The binder covers a surface formed by two helical stretches and neighboring loops of the cellobiose-specific IIB component of a phosphotransferase system (PTS) from Erysipelotrichales. Small residues leave backbone exposed across this patch, among nonpolar side chains and polar neighbors.

Target sequence: MNILLVCACGASTSILVEAMKNALTESEADWFIEAKSIQEVKESVGKYDVILMAPQIRYQRKMLEEIAAPYDIRVLDIDSVAYGTCNGEKILNSVRSL

Starting binder, a nanobody of 122 residues: EVQLVESGGGLVQPGRSLTLSCAASGFRDDPYYMGWYRQAPGKQRELVAAITPVGPLYADSVKGRFTISRDNAKNSIYLQMNSLRPEDTALYYCALFQVYFDGDDFDFSEYWGQGTQVTVSS

A model of the two together, with the target as the first chain:
């Protein structure tokens, strides 16, 4: 599973990525998680299985879906409370339920 | 206005220890968390450690060597850096992240200190 978190590129994103990695189970040990700004997504979007959209960039959902559509990649909203509290487990549950 | 005051940097030999401190003031009466980042010359700023609502987090490169802690009474965080290596040489920044929810409104602010230099010289 290759997971892309798309964000406003604040430093808090690296904390959230680390919190998500810490919440991975042994069966998910080969899951790959990284974060990029929406400006960076176009160059590499094809290598991901799912996109998680940070709450700060909700207004750009349509653009992000247009970027993802040629690759048939799902775009999911990150729960605002989970984002603000760095609850990596809750965020991962959205991916696990796909 | 939010202020973050870092201290404790310096020049040390490999294998030695340092403790960094960061005192925070001027932040709102809302939930917040804090962390340490570092930037070496020619590299991107990277997470070192953070204290979040779900606990402490560490970058893989520092696990087992560095410990982050918090003193709520002093609104301060500390980074105990043990077994220092030349690759730990960097400008270390304290950061504070403040979260606010109001219905669907989500406000997330980042605040940064000026940095404290750590140099590990062999």
């Amino acid at each position: 599973m290759n997971i892309l978190l798309v964000c406003a590129c604040g430093a808090s994103t690296s904390i959230l990525v680390e919190a998500m990695k810490n919440a991975l189970t042994e069966s998910e040990a080969d899951w790959f998680i990284e974060a990029k700004s929406i400006q960076e997504v176009k160059e590499s979007v094809g290598k991901y299985d799912v996109i998680l959209m940070a709450p700060q960039i909700r207004y750009q959902r349509k653009m992000l879906e247009e970027i993802a559509a040629p690759y048939d990649i799902r775009v999911l909203d990150i729960d605002s409370v989970a984002y603000g509290t760095c609850n990596g487990e809750k965020i991962l549950n959205s991916v696990r339920s796909l | 206005e939010v202020q973050l005051v870092e201290s404790g940097g310096g020049l040390v030999q490999p294998g030695r220890s340092l403790t960094l401190s960061c005192a925070a003031s001027g932040f709102r009466d809302d939930p917040y968390y804090m962390g340490w980042y570092r930037q070496a010359p020619g590299k991107q700023r990277e997470l070192v450690a953070a204290i979040t609502p779900v606990g402490p987090l560490y970058a893989d490169s520092v696990k087992g060597r560095f410990t982050i802690s918090r003193d709520n009474a002093k609104n301060s965080i500390y980074l105990q850096m043990n077994s220092l290596r030349p690759e730990d040489t960097a400008l270390y920044y304290c950061a504070l992240f403040q979260v606010y929810f109001d219905g669907d409104d989500f406000d997330f602010s980042e605040y940064w200190g000026q940095g404290t230099q750590v140099t590990v010289s062999s």

Numbering is sequential along each chain and follows no antibody scheme. The nanobody meets the target with its framework and its three variable loops, CDR1 to CDR3. All structures, and every judgment of stronger, weaker or unchanged binding, are computed rather than measured.

## Mutant 1

T52F/V99S/F106H is expected to weaken binding greatly relative to the start. Originally, binder Thr52 rests on target Cys86, Val99 on target Gly84, and Phe106 across target Pro55, Gln56, Ser80, Tyr83 and Gly84. The mutant cannot be placed reliably, so lost nonpolar packing in CDR3 is only a possible cause.

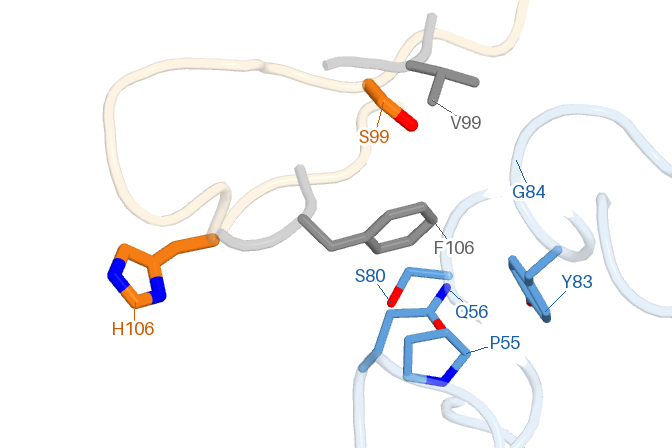
F106H and V99S are overlaid on the earlier pose near target Pro55, Tyr83 and Gly84, with old side chains gray, new ones orange and target residues blue. Throughout, dashed lines are the polar contacts of just the one model drawn; the description keeps to bonds found in a majority of the models.

## Mutant 2

With V54L/V99H in place, predicted binding stays about level, and the starting design is retained. The longer leucine trades target Cys86 for Asn87, while histidine keeps valine's contact with target Gly84. Packing is relocated or preserved, which may explain the similar result.

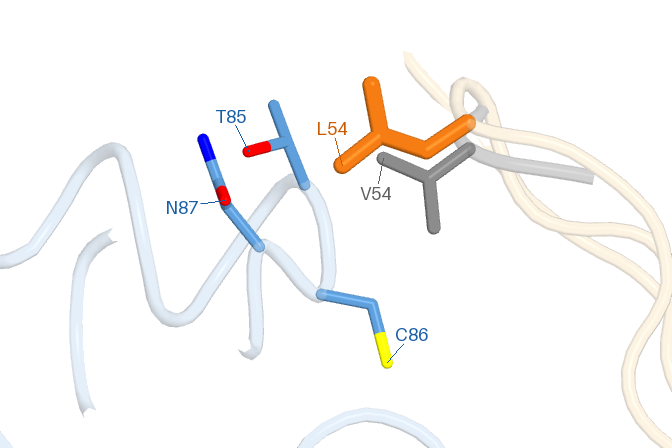
V54L is shown with target Thr85, Cys86 and Asn87.

## Mutant 3

Against the best design so far, F101R/F106K is predicted to bind worse. Flexible, positively charged side chains replace rings that cover target Ser80 and Val81 and the patch around Pro55. These surfaces may suit charge poorly, but no dependable pose is available to check this.

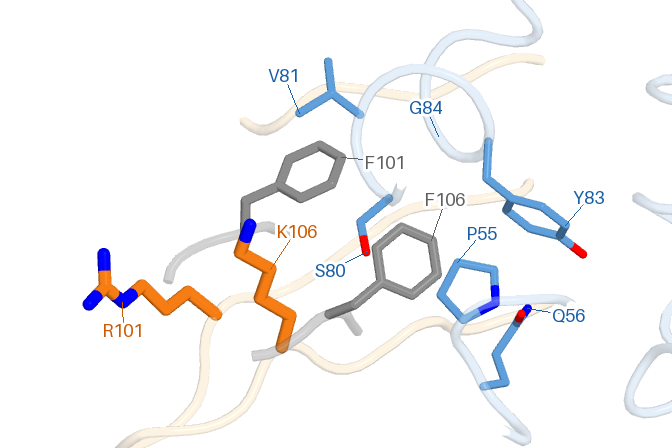
F106K and F101R are overlaid on the earlier pose near target Pro55, Ser80 and Val81.

## Mutant 4

Introducing F106S decreases predicted affinity. Serine only grazes target Pro55 and Ser80 and gives up the ring's contacts with target Gln56, Tyr83 and Gly84. A small polar side chain probably buries too little of this patch.

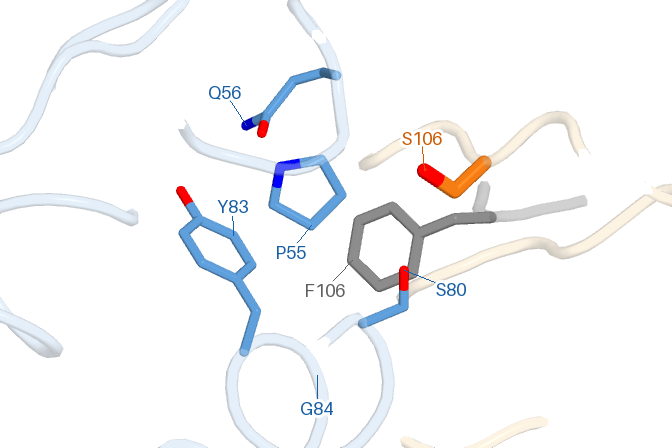
F106S is shown with target Pro55, Gln56, Ser80 and Tyr83.

## Mutant 5

The computed effect of V54G/L57V is favorable, and both CDR2 swaps are carried forward. Glycine gives up contact with target Cys86, while binder position 57 shifts from target Ile15, Ala19 and Asn22 to Glu18 and Ala19. The backbone of binder Pro56 gains a hydrogen bond to target Asn22, although binder Glu110 loses one to target Ser12. Smaller side chains may let the loop settle more comfortably.

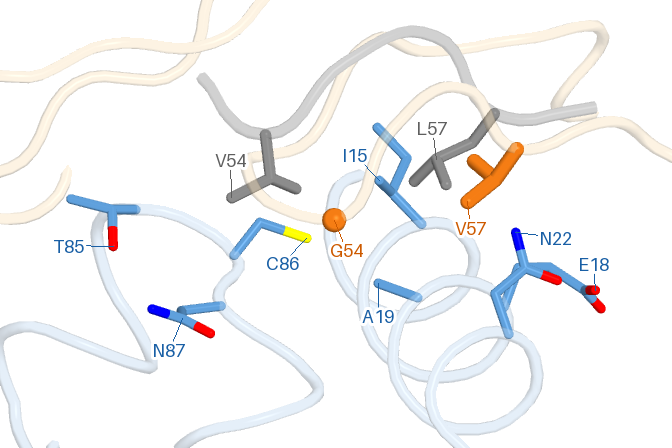
L57V and V54G are shown with target Glu18, Ala19, Asn22 and Cys86.

## Mutant 6

The prediction for Y33F/A50I/F97T is a large loss. All three original residues press on target Ile15, with binder Phe97 also covering target Ala11 and Ser12. Removing a hydroxyl, adding bulk and deleting a ring may together disrupt this cluster, though the mutant's placement is too uncertain to tell.

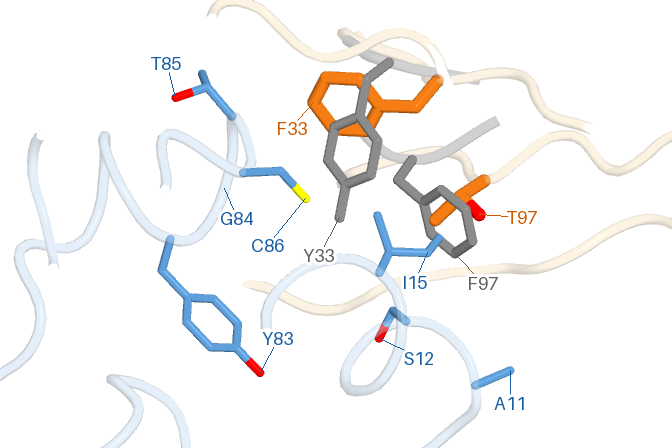
Y33F and F97T are shown with target Ala11, Ser12, Ile15 and Cys86.

## Mutant 7

F106V is expected to improve binding and is kept. Valine covers less than the ring but still packs against target Pro55 and Ser80, which serine only grazes. The backbone of binder Asp104 gains hydrogen bonds to target Arg58 and Ser80, and binder Phe101 moves from target Ser80 to Gly84. A compact nonpolar residue apparently preserves useful packing while letting CDR3 rearrange.

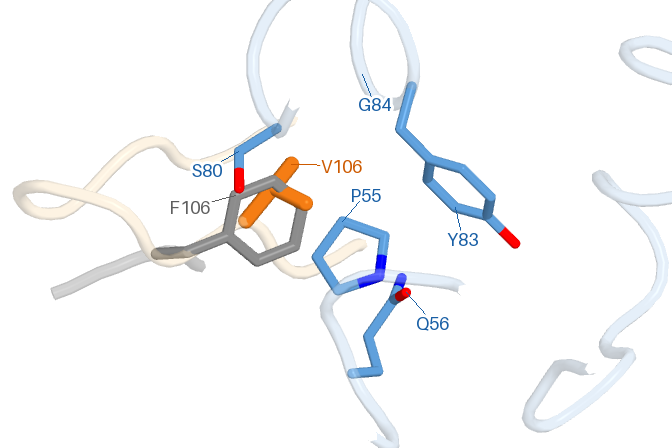
F106V is shown with target Pro55, Gln56, Ser80 and Tyr83.

## Mutant 8

With P31T/G54S/F108E in place, modelled binding rises, making this the best design so far. Binder Ser54 adds a hydrogen bond to the backbone of target Thr85, and Thr31 lightly brushes the same region. Glutamate replaces the ring's packing on target Tyr83 and Gly84 with a hydrogen bond to target Ser12. Bonds to target Asn22 and Ala11 are lost elsewhere, and no single swap can be credited.

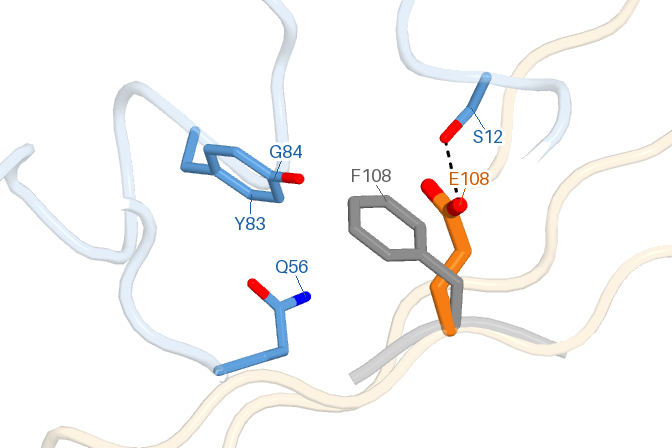
F108E is shown with target Ser12, Gln56, Tyr83 and Gly84.

## Mutant 9

Compared with the best design so far, Y58F/F97V/V99I is computed to bind worse. Binder positions 58 and 99 keep their contacts, but Val97 no longer reaches target Ile15. That lost nonpolar contact may outweigh new hydrogen bonds from binder Tyr33 to the target backbone at Tyr83 and Gly84.

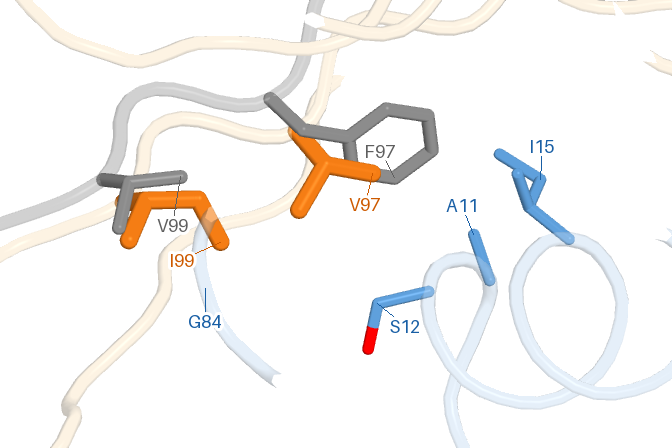
F97V and V99I are shown with target Ala11, Ser12, Ile15 and Gly84.

## Mutant 10

Introducing S54L/F97Y lowers predicted affinity. Leucine lies against target Asn87 but cannot supply serine's hydrogen bond to target Thr85. Tyrosine retains the ring's contacts with target Ala11, Ser12 and Ile15. The cost could come from the missing bond or from a hydroxyl in largely nonpolar surroundings.

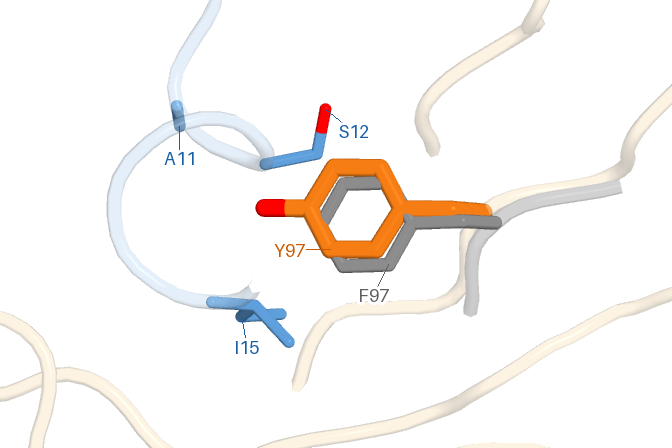
F97Y is shown with target Ala11, Ser12 and Ile15.

## Mutant 11

The computed effect of Q98E/V99F is roughly neutral, and neither swap is kept. Binder position 98 has no stable contact before or after, while Phe99 extends from target Gly84 onto Tyr83. Binder Ser54 shifts its hydrogen bond along the target backbone from Thr85 to Cys86.

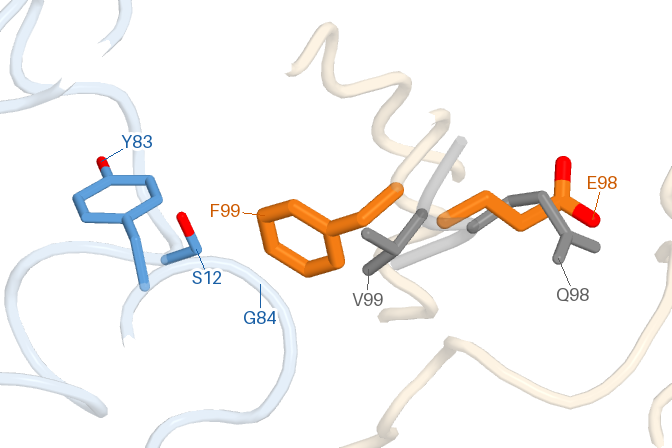
V99F and Q98E are shown with target Ser12, Tyr83 and Gly84.

## Mutant 12

The prediction for V99F alone is essentially no change, so valine stays. The ring again adds target Tyr83 to its Gly84 contact, showing that extra packing need not bring a predicted gain. Comparison with the previous mutant suggests that Q98E also matters little.

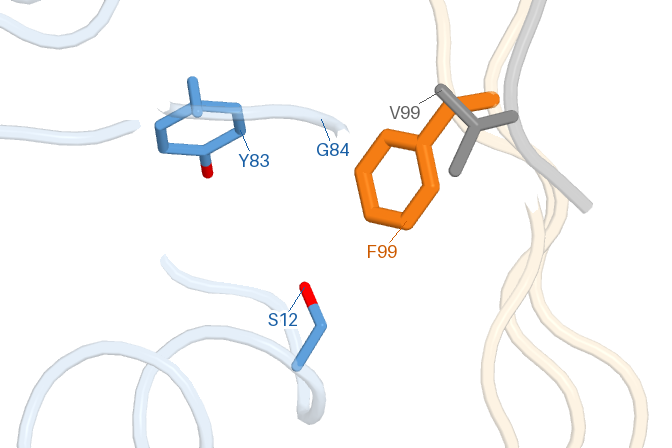
V99F is shown with target Ser12, Tyr83 and Gly84.

## Mutant 13

S54T/F101N/D104E is expected to weaken binding. Binder Thr54 bonds to the backbone of target Cys86 instead of Thr85, and Glu104 preserves the bonds from its own backbone. Asparagine exchanges the ring's packing on target Val81 and Gly84 for contact and a hydrogen bond with target Ser80, which may not repay the lost nonpolar cover.

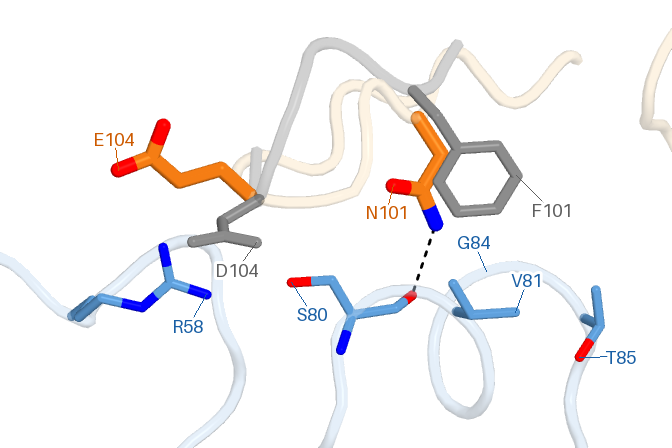
F101N and D104E are shown with target Arg58, Ser80, Val81 and Gly84.

## Mutant 14

With Y33G/F101Y in place, predicted binding falls sharply. Glycine abandons the packing of binder Tyr33 against target Ser12, Ile15 and Cys86, probably leaving a gap. Binder Tyr101 also leaves target Val81 and Gly84 to bond with the backbone of target Ser80, so both swaps may contribute.

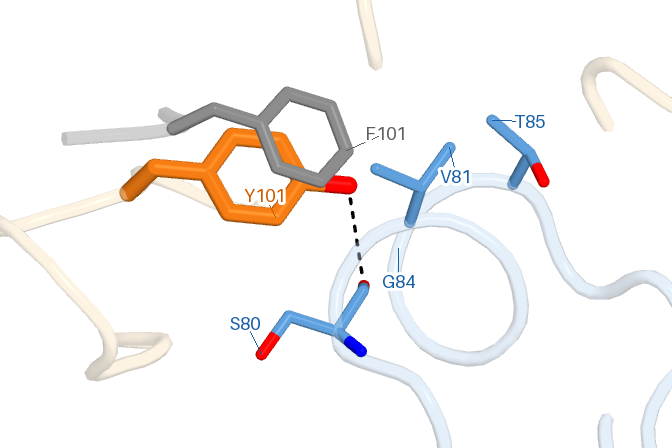
F101Y is shown with target Ser80, Val81, Gly84 and Thr85.

## Mutant 15

Set against the best design so far, T52F/Y58I is predicted to bind worse. Binder position 58 remains marginal, while Phe52 reaches target Ile15 as well as Cys86. However, binder Pro53 and Ser54 lose their packing and hydrogen bond with target Thr85, suggesting that the bulky ring displaces its neighbors.

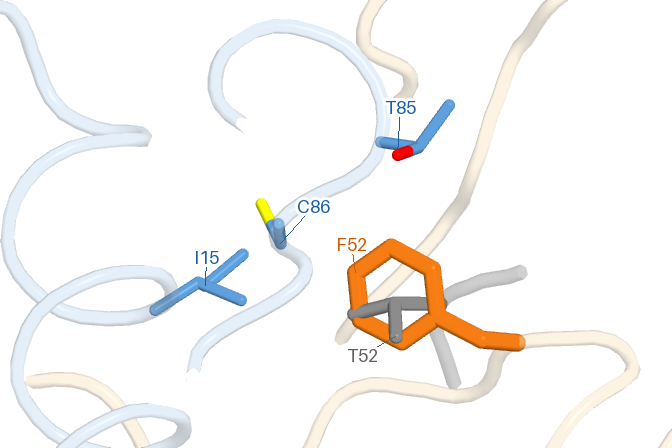
T52F is shown with target Ile15, Thr85 and Cys86.

## Mutant 16

Introducing P56T/E108T increases predicted affinity, and both swaps are carried forward. Binder position 56 still only skims target Asn22. Thr108 gives up glutamate's hydrogen bond to target Ser12, while binder Glu110 regains its bond to the backbone of target Ala11. Removing a nearby negative charge may help Glu110 settle, but the contacts do not clearly explain the gain.

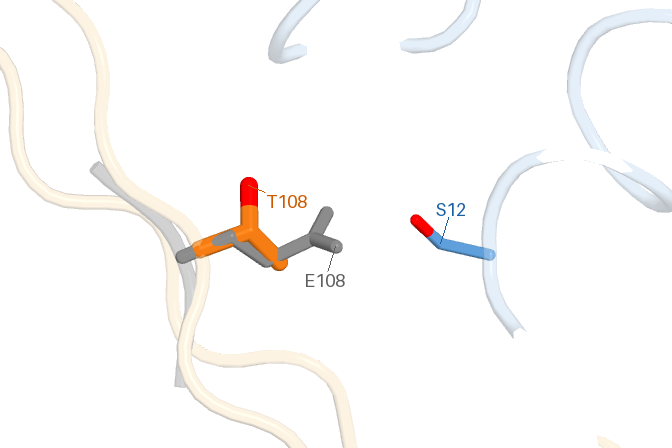
E108T is shown with target Ser12.

## Mutant 17

The computed effect of Y33A/P53G/F101Y is strongly unfavorable. Firm packing fades to glancing contact at each site: alanine at target Ile15, glycine at target Thr85, and tyrosine at target Ser80 and Gly84. Binder Tyr32 picks up contacts with target Ser12, Gly84 and Cys86, apparently without making up the loss.

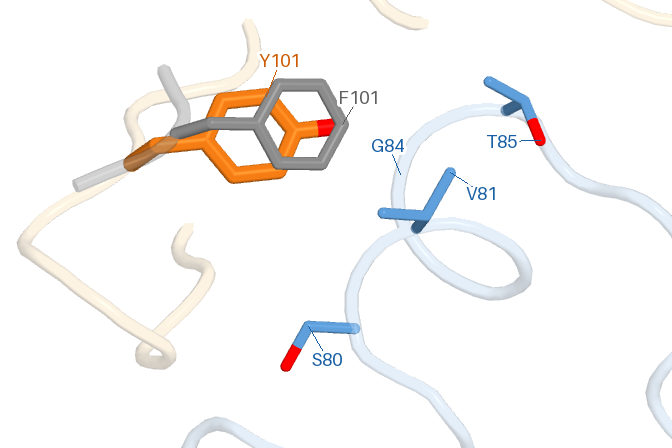
F101Y is shown beside target Ser80, Val81, Gly84 and Thr85.

## Mutant 18

The prediction for T52I/F101Y/E110D is a loss. Isoleucine and tyrosine preserve their predecessors' packing, and tyrosine adds a hydrogen bond to the backbone of target Val81. Aspartate, a carbon shorter than glutamate, loses the bond to target Ala11, and binder Ser54 loses its hold on target Thr85 and Asn87. Either disruption could contribute.

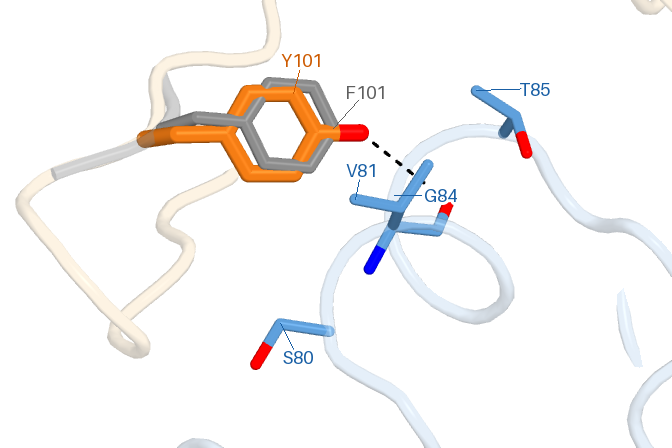
F101Y is drawn with target Ser80, Val81, Gly84 and Thr85.

## Mutant 19

D29S/V99F is expected to weaken binding. Binder position 29 makes no lasting contact in either form, and Phe99 again adds target Tyr83. Binder Ser54 slips off target Asn87, and Val106 off target Ser80. Since V99F is neutral in an earlier design, an indirect effect of D29S or the changed background may be responsible.

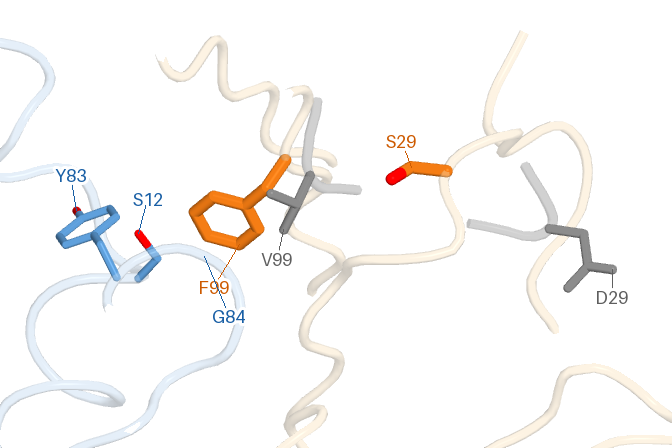
V99F and D29S are shown with target Ser12, Tyr83 and Gly84.

## The resulting design

The overall best is mutant 16, which differs from the start by P31T/V54S/P56T/L57V/F106V/F108T. It is predicted to bind far better than the start, with a confidently modelled interface.

Final sequence: EVQLVESGGGLVQPGRSLTLSCAASGFRDDTYYMGWYRQAPGKQRELVAAITPSGTVYADSVKGRFTISRDNAKNSIYLQMNSLRPEDTALYYCALFQVYFDGDDVDTSEYWGQGTQVTVSS

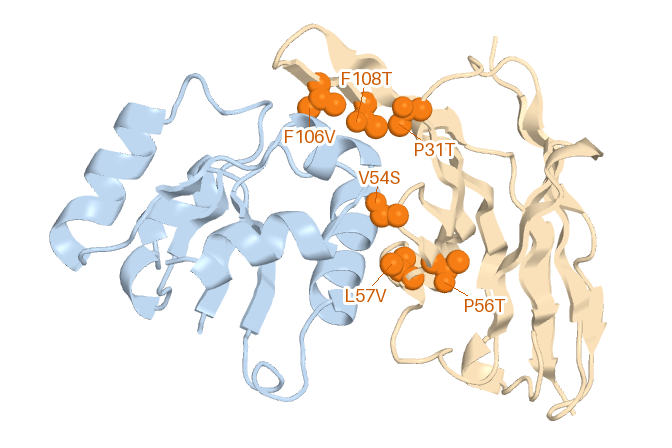
The whole final complex shows the target in pale blue and the binder in pale orange, with side chains that differ from the start as orange spheres.

The predictions favor close nonpolar packing around target Ile15, supplied by binder Tyr33, Tyr37, Leu47, Ala50, Val57 and Phe97, with binder Trp112 covering target Ala11 nearby. Tyr33 and Phe97 look worth preserving: every mutant that alters either fares worse, although each also carries other swaps.

In CDR3, the clearest preference is for a compact nonpolar side chain at binder position 106, against target Pro55 and Ser80. Single swaps place valine above phenylalanine and serine below it. Phenylalanine appears favored at 101, over target Val81 and Gly84, on evidence from combined swaps only, while extra bulk at 99 brings no predicted benefit.

The favored polar contacts mostly involve backbone. Binder Ser54 reaches the backbone of target Thr85, and binder Tyr37 and Glu110 reach that of target Ala11. The backbone of binder Asp104 bonds to target Arg58 and Ser80, beside a salt bridge from binder Asp105 to that arginine.

The predictions argue against serine at binder position 106 and, more tentatively, against shrinking 33 or 97, enlarging 52, shortening 110, or placing positive charges at 101 and 106. They favor modest side chains around a preserved aromatic core, probably because these leave the loops room to make their hydrogen bonds.